# Mutations in a minibinder against phosphoglycerate mutase

The target is the 2,3-diphosphoglycerate-dependent phosphoglycerate mutase from Bacillaceae.

Target sequence: MVSRLALTFIRHGMTKENEEKRYIGFSDVPLLEQEVVRLRNVSAACSPDFVVTSDLWRCRQTCRLLFAETIPVYERSAWREINFGDWEGKTYAELKEVEEYRKWLDSPFTVAPPNGEHYREFQARIEKALTETIALAKRRLAAHVVIVTHGGPIRYVLERYAPMEKPFWEWTVPFGGGFTLVSERWEERVRCISLSEVRFKESENGSWSTTN

Starting binder sequence: MTYEEVVEYFARRPELSGAEARYGARGGLEDVRVKLGMSREEFRRFLEEAPLEEIRRLYARVVAEVFMES

The predicted pose of the binder on its target:
Amino acid sequence: MVSRLALTFIRHGMTKENEEKRYIGFSDVPLLEQEVVRLRNVSAACSPDFVVTSDLWRCRQTCRLLFAETIPVYERSAWREINFGDWEGKTYAELKEVEEYRKWLDSPFTVAPPNGEHYREFQARIEKALTETIALAKRRLAAHVVIVTHGGPIRYVLERYAPMEKPFWEWTVPFGGGFTLVSERWEERVRCISLSEVRFKESENGSWSTTN
Amino acid sequence: MTYEEVVEYFARRPELSGAEARYGARGGLEDVRVKLGMSREEFRRFLEEAPLEEIRRLYARVVAEVFMES
Repeated sequence: MVSRLALTFIRHGMTKENEEKRYIGFSDVPLLEQEVVRLRNVSAACSPDFVVTSDLWRCRQTCRLLFAETIPVYERSAWREINFGDWEGKTYAELKEVEEYRKWLDSPFTVAPPNGEHYREFQARIEKALTETIALAKRRLAAHVVIVTHGGPIRYVLERYAPMEKPFWEWTVPFGGGFTLVSERWEERVRCISLSEVRFKESENGSWSTTN
Repeated sequence: MTYEEVVEYFARRPELSGAEARYGARGGLEDVRVKLGMSREEFRRFLEEAPLEEIRRLYARVVAEVFMES
């Protein structure tokens, strides 16, 4: 029997480092306090069969703010952002004259940050994470799974699996929002049949809803 | 010249010839415009007036900003 599976990818809420335009990959940093307040005040996006979240605090916080405690949650380090290595915590301004950084900017898909992940290592890690999530969804007979993760993983998944061809850098992923991909053929590694945006809005008159 | 012809003219310049390789086969200078939030008219004017070194620096800035969206 061919089963339809919807995967909703949600980017964590804003951190201080995001606001300051610092690289954050494996660095384990929290959401901004005002972002915690904002996400607490939005309606739940959906009620999935379960949630898989990056194990980094910003993703775990986002997961707890958006989804009811009754929904099962699985933490997976495989859903982390790319490891920026020596660039972690730094700004463009702090790095722009560093020769190794300029080489990385010229070829970010073929040159790795020192002590970080090569982009192809990152791709392989996300593909494994996706495969394991799909397998878990099948064992649980799930129709809808939410994955709370980071900008890079979502851009990669969209580039590879969205119904249309659109490169990694052209995708824009909102903080605390994301995209739903639907397929009956996840295991065949083909593009999904549909894509929809997920946006949370503060509700007027004391309640909150999604725009989709 | 059309907007597209102006963009293609600058994309072909030897000083910028590696730009599409940074982003793969697509995007190029138009992706730079979109990421910077510039209108086509503003971007055309920028391309016509800015030193090539400044145009190159914008590619580096766009790459940095995409990866900072982590």

All structures and mutational effects described here come from computation, and none has been measured in the laboratory.

## Design 1: Y23A/E65Q

The starting binder serves as the first baseline. Its Y23, in helix 2, lies against target W169, while E65, in helix 4, only grazes target K21. The double mutant ranks about the same, and neither mutation is kept.

Neither new residue holds a steady contact. The binder shifts, losing a hydrogen bond from its K35 to the backbone of target W169 and gaining one from its V66 backbone to target R155. Such exchanges may offset the missing ring.

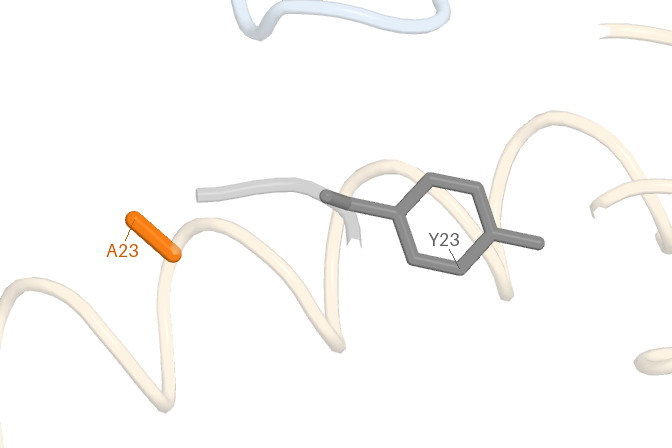
Y23A, with the old binder laid onto the new pose, the old side chain gray and the new one orange; target residues, blue in other close-ups, are too distant to be drawn. In every panel, a dashed line is a polar contact in that particular model; a bond that most other predictions lack is treated as absent in the text.

## Design 2: E69M

Binder E69, at the end of helix 4, forms a salt bridge with target R155 and a hydrogen bond from its own backbone to target R11. Methionine here is a predicted loss, so E69 stays.

The model finds no reliable placement for this binder, leaving its contacts unknown. A plausible cause is that neutral methionine cannot replace the charge pairing with arginine.

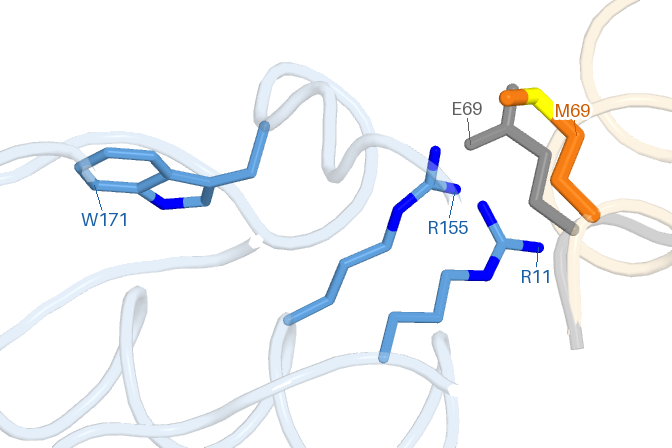
E69M with target R11, R155 and W171.

## Design 3: G24N/G28V

Both glycines lie in binder helix 2, where G24 brushes target W169 and G28 has no lasting contact. Replacing them gives a large predicted gain, and this design becomes the baseline.

N24 now rests on target F109 and V28 on target W169. The binder repositions, moving its Y23 from target W169 to P167 and bringing its L16 against target T110. The added side chains probably cover aromatic surface that glycine cannot, and they may also steady the helix. This design alone cannot divide the credit between them.

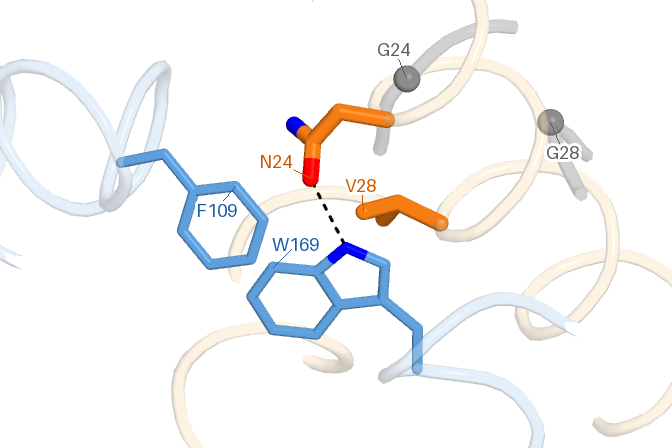
G24N/G28V with target F109 and W169.

## Design 4: V66M

In binder helix 4, V66 sits against target R155, F168 and W169. The methionine variant ranks lower and is set aside.

M66 still meets both aromatic residues, and its backbone bonds to target R155. Although some contacts form elsewhere, binder F67 loses target F168 and binder S70 loses its bond to target H12. The longer side chain may unsettle its neighbors at a site that suits compact valine.

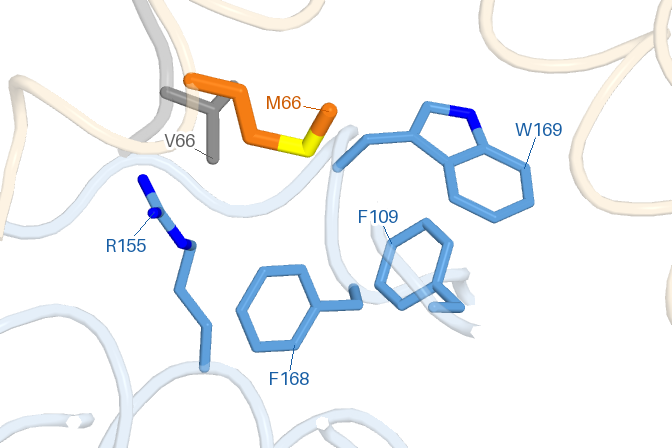
V66M among target F109, R155, F168 and W169.

## Design 5: F10K/L16T

Binder F10, in helix 1, makes slight contact with target D106, and L16, in the following loop, leans on target T110. The ranking is essentially unchanged, and the baseline stands.

K10 forms a salt bridge with target D106, whereas T16 only skims target T110 and R120. The new charge pair may compensate for lost packing, or both changes may matter little.

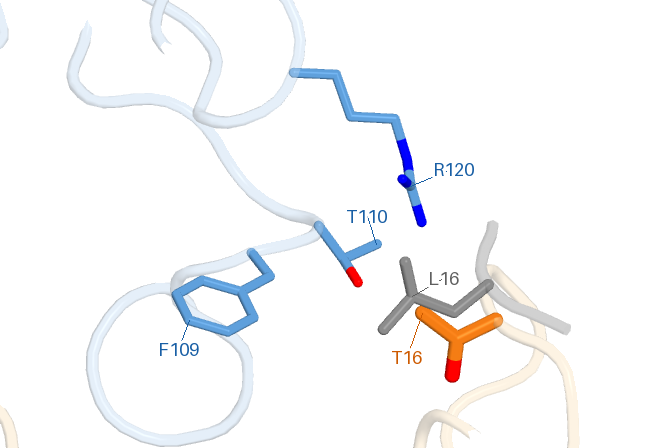
L16T with target F109, T110 and R120.

## Design 6: P14S

P14 lies at the end of binder helix 1 and makes no persistent contact with the target. Serine is expected to enhance affinity greatly, and P14S joins the baseline.

The S14 backbone hydrogen-bonds to target T110. Binder L16 also reaches target F109 and binder A64 meets target Y92, although the salt bridge from binder R56 to target D106 disappears. Proline restricts the backbone and lacks an amide hydrogen, so its removal probably lets this segment settle against the target loop.

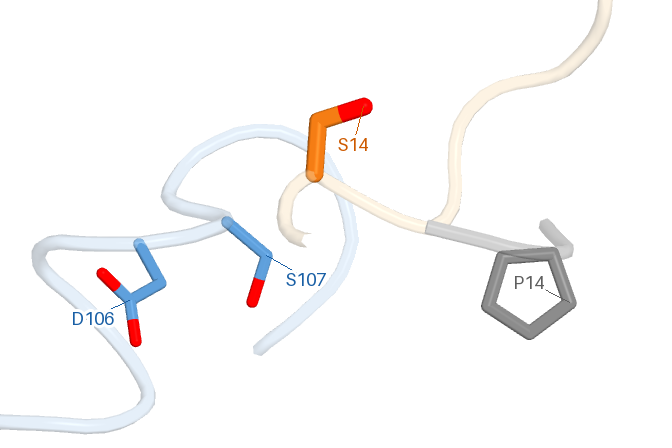
P14S near target D106 and S107, with the old binder laid onto the new pose.

## Design 7: S14T/L16W

Binder S14 bonds through its backbone to target T110, and nearby L16 covers target F109 and T110. With both enlarged, the design ranks far worse and is not carried forward.

T14 loses the hydrogen bond and scarcely reaches target S107 and T110. W16 keeps target F109 but trades T110 for Y119. The extra bulk may pry this segment away from target T110, though either mutation could be responsible.

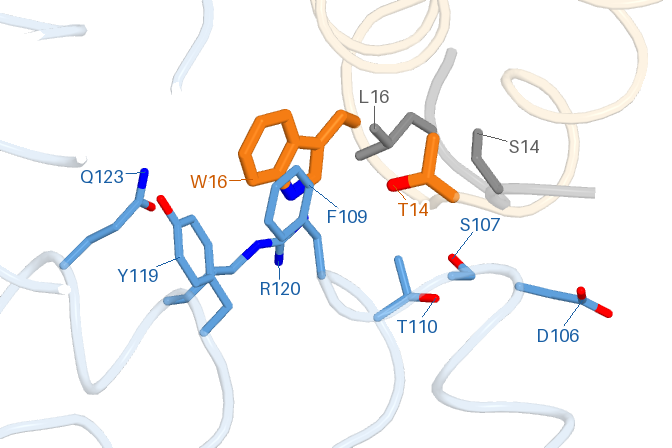
S14T/L16W with target residues including S107, F109, T110 and Y119.

## Design 8: M68A

M68, in binder helix 4, contacts target K21 and Y23. Trimming it to alanine makes no clear difference to the ranking, so the baseline keeps methionine.

A68 touches the same residues, and the backbone of binder A64 gains a hydrogen bond to target Y23. The outer part of the methionine side chain appears to contribute little.

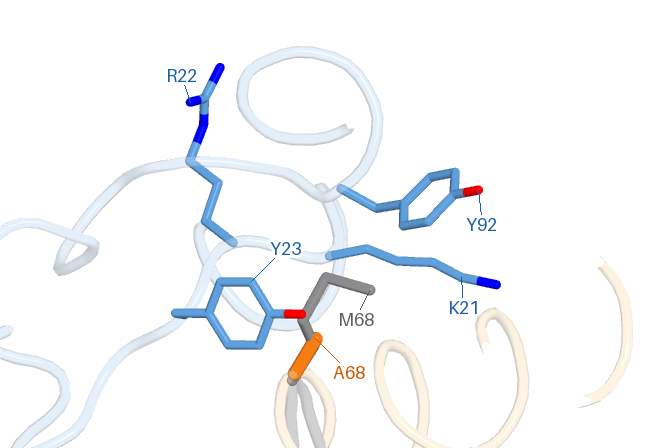
M68A with target K21, R22, Y23 and Y92.

## Design 9: V63F/E69Y

In binder helix 4, V63 nestles among target L105, P108 and W169, while E69 pairs with target R155 and bonds through its backbone to target R11. By the model, the double mutant is far less likely to bind. The baseline is retained.

No dependable bound structure emerges. Phenylalanine may overfill the valine site, and tyrosine removes the negative charge, as E69M does. Their separate effects cannot be resolved here.

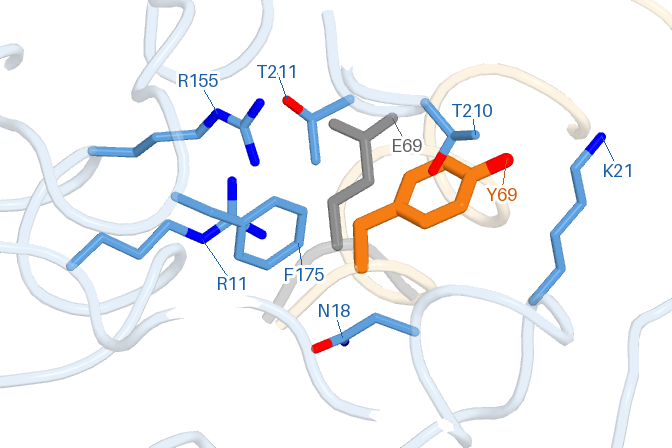
E69Y with target residues including R11, N18, K21 and R155.

## Design 10: S70A

The binder's last residue, S70, bonds through its backbone to target H12 and N18. It also hydrogen-bonds to the backbone of target I24 and touches target E81. Alanine ranks level with the baseline and is not adopted.

A70 lacks these hydrogen bonds but lies against target E81 and F84. Added nonpolar contact may make up for the lost polar interactions.

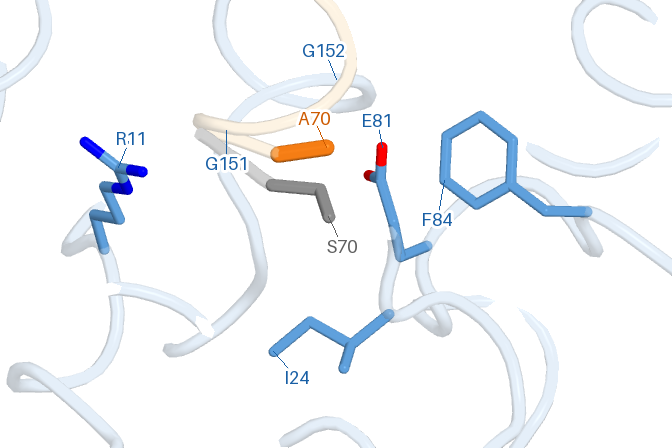
S70A with target R11, I24, E81, F84, G151 and G152.

## Design 11: D31V

D31, in binder helix 2, has only a glancing contact with target W169. Valine brings a predicted gain and is carried into the baseline.

V31 packs against target W169 and E170, and the backbone of binder S70 gains a bond to target R11. A nonpolar side chain probably suits the tryptophan ring better, and it also removes a negative charge from the neighborhood of the target's glutamate.

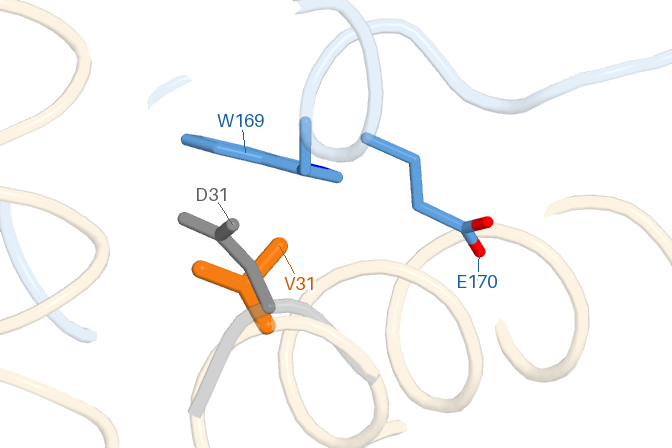
D31V with target W169 and E170.

## Design 12: S70A

Binder S70 now bonds to target R11 as well as H12, N18 and I24, and still touches target E81. In this setting, alanine produces neither a clear predicted gain nor a loss. Serine remains.

A70 again settles against target E81 and F84. The repeated result suggests that the many hydrogen bonds at this terminus overstate the need for serine.

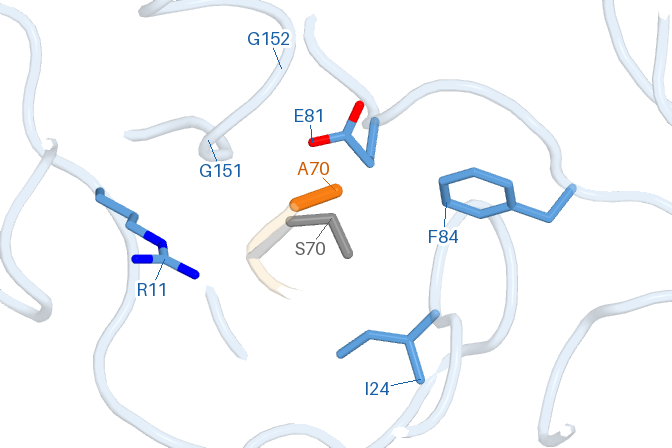
S70A beside target R11, I24, E81, F84, G151 and G152.

## Design 13: N24M

In binder helix 2, N24 rests on target F109 and by now also hydrogen-bonds to target W169. The methionine design ranks alongside the baseline, which is left as it is.

M24 spreads over target P108, F109 and W169. Broader hydrophobic contact seems to be an even trade for the hydrogen bond.

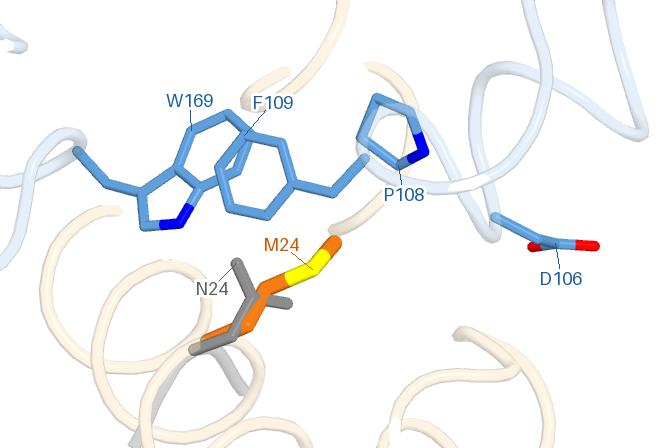
N24M with target D106, P108, F109 and W169.

## Design 14: V31A/V63A

These binder valines approach target W169 from helices 2 and 4. V31 also touches target E170, and V63 touches target L105 and P108. Shortening both is expected to reduce affinity, so the valines stay.

A31 hardly reaches target W169, and A63 retains only that tryptophan among its former partners. Alanine is probably too small to cover this hydrophobic surface, although the cost of each mutation alone is unknown.

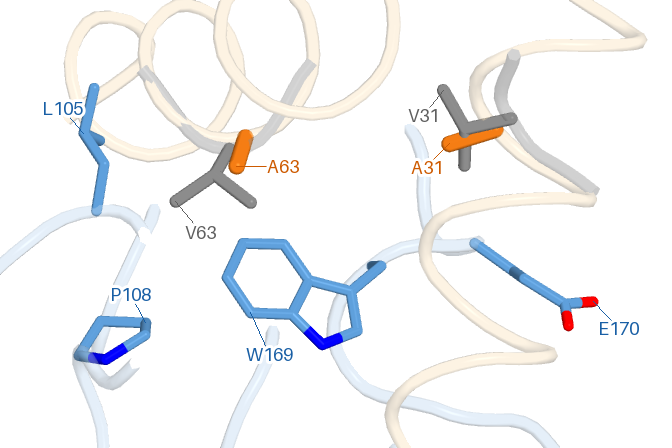
V31A/V63A with target L105, P108, W169 and E170.

## Design 15: S70Q

Glutamine lengthens the binder's terminal residue, where serine contacts target R11, H12, N18, I24 and E81. By the model, this design is about as likely to bind as the baseline, and it is not kept.

Q70 preserves the bond to target H12, lies against target E81, G151 and G152, and bonds to the G152 backbone. Binder V66 meanwhile loses target F168. The site appears to accept several side chains through different contacts.

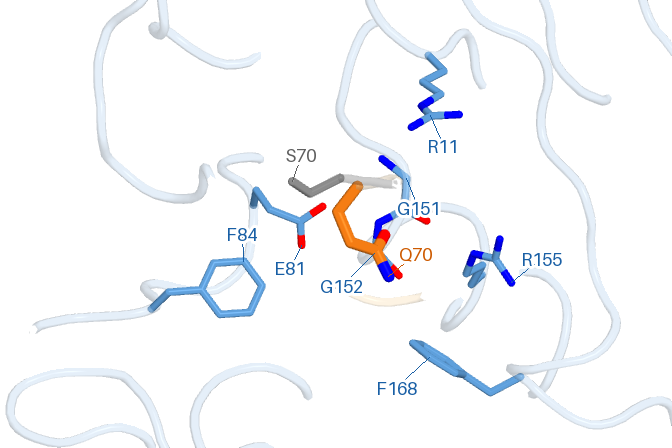
S70Q with target residues including R11, E81, G151 and G152.

## Design 16: N24G

This mutation restores the starting glycine in binder helix 2, removing the side chain that meets target F109 and W169. The ranking holds roughly steady, and the baseline keeps N24.

G24 makes only faint contact with target W169. Since asparagine is dispensable here, G28V probably supplies most of the predicted gain in design 3. That inference is tentative, because the baseline has since acquired S14 and V31.

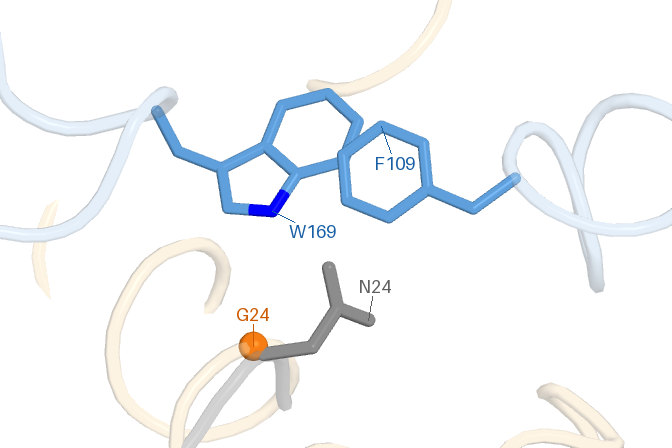
N24G with target F109 and W169.

## Design 17: E30N

Binder E30, in helix 2, lies against target E170, placing two negative charges close together. Asparagine leaves predicted affinity much the same and is not carried forward.

N30 maintains the contact and hydrogen-bonds to target E170. The exchange looks chemically favorable, and the contacts do not explain why it brings no benefit.

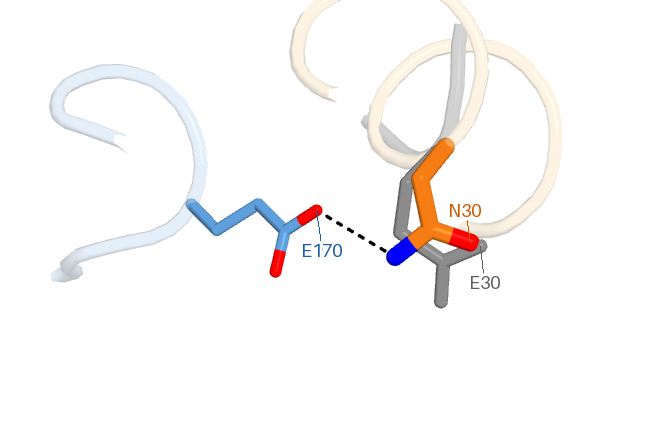
E30N with target E170.

## Design 18: Y23F/A60Q

Binder Y23, in helix 2, bonds to the backbone of target K166 and rests on target P167. Binder A60, in helix 4, touches target L105. The pair ranks on a par with the baseline, and neither mutation is retained.

F23 loses the hydrogen bond but contacts target E159, E165, K166 and P167. Q60 keeps target L105 and adds bonds to target D106 and the R102 backbone. These changes may cancel, or the new polar bonds may merely replace bonds to water.

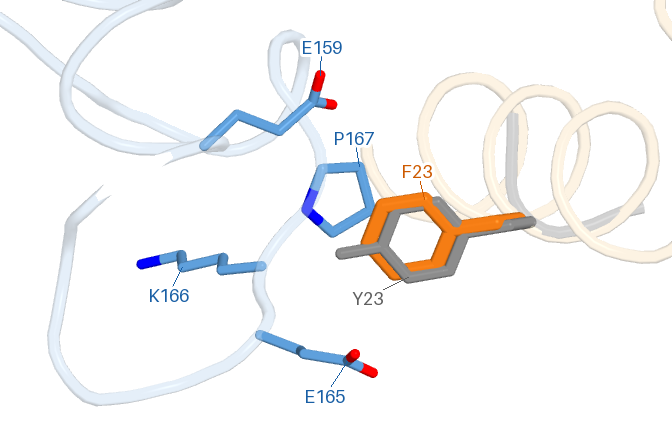
Binder Y23F with target E159, E165, K166 and P167.

## The final design

The best design overall carries P14S/G24N/G28V/D31V. It ranks far higher than the starting binder, and its interface is predicted with confidence.

Final sequence: MTYEEVVEYFARRSELSGAEARYNARGVLEVVRVKLGMSREEFRRFLEEAPLEEIRRLYARVVAEVFMES

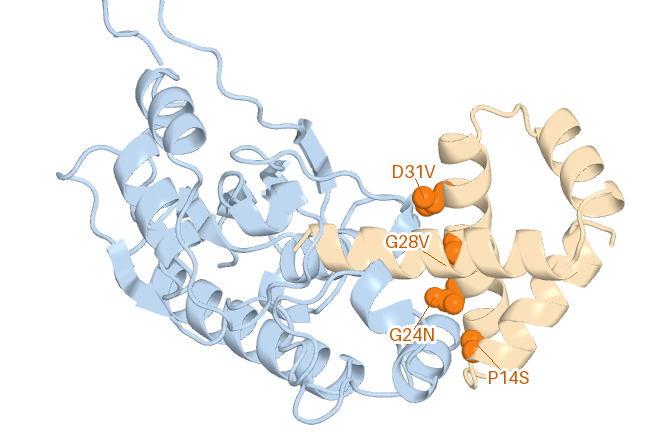
The final complex, with the target pale blue, the binder pale orange and the side chains that differ from the start as orange spheres.

## What this target wants from a binder

The predictions favor compact hydrophobic side chains around target W169, supplied by valines at binder positions 28, 31, 63 and 66. Beside them, binder F67 contacts a largely aromatic patch that includes target F84, W104 and F168, although no mutation tests its importance.

They also favor glutamate at binder position 69, paired with target R155. Near the end of helix 1, the preferred combination is a small serine at 14, whose backbone bonds to target T110, and leucine at 16 against target F109 and T110. Binder positions 24, 30, 68 and 70 tolerate the substitutions tried, as does position 23 within double mutants.

By the model, the choices to avoid are proline at binder position 14, added bulk at 14 and 16 together, glycine at both 24 and 28, aspartate at 31, alanine at both 31 and 63, methionine at 66, and loss of the negative charge at 69. An aromatic ring at 63 is suspect, but appears only together with that loss of charge.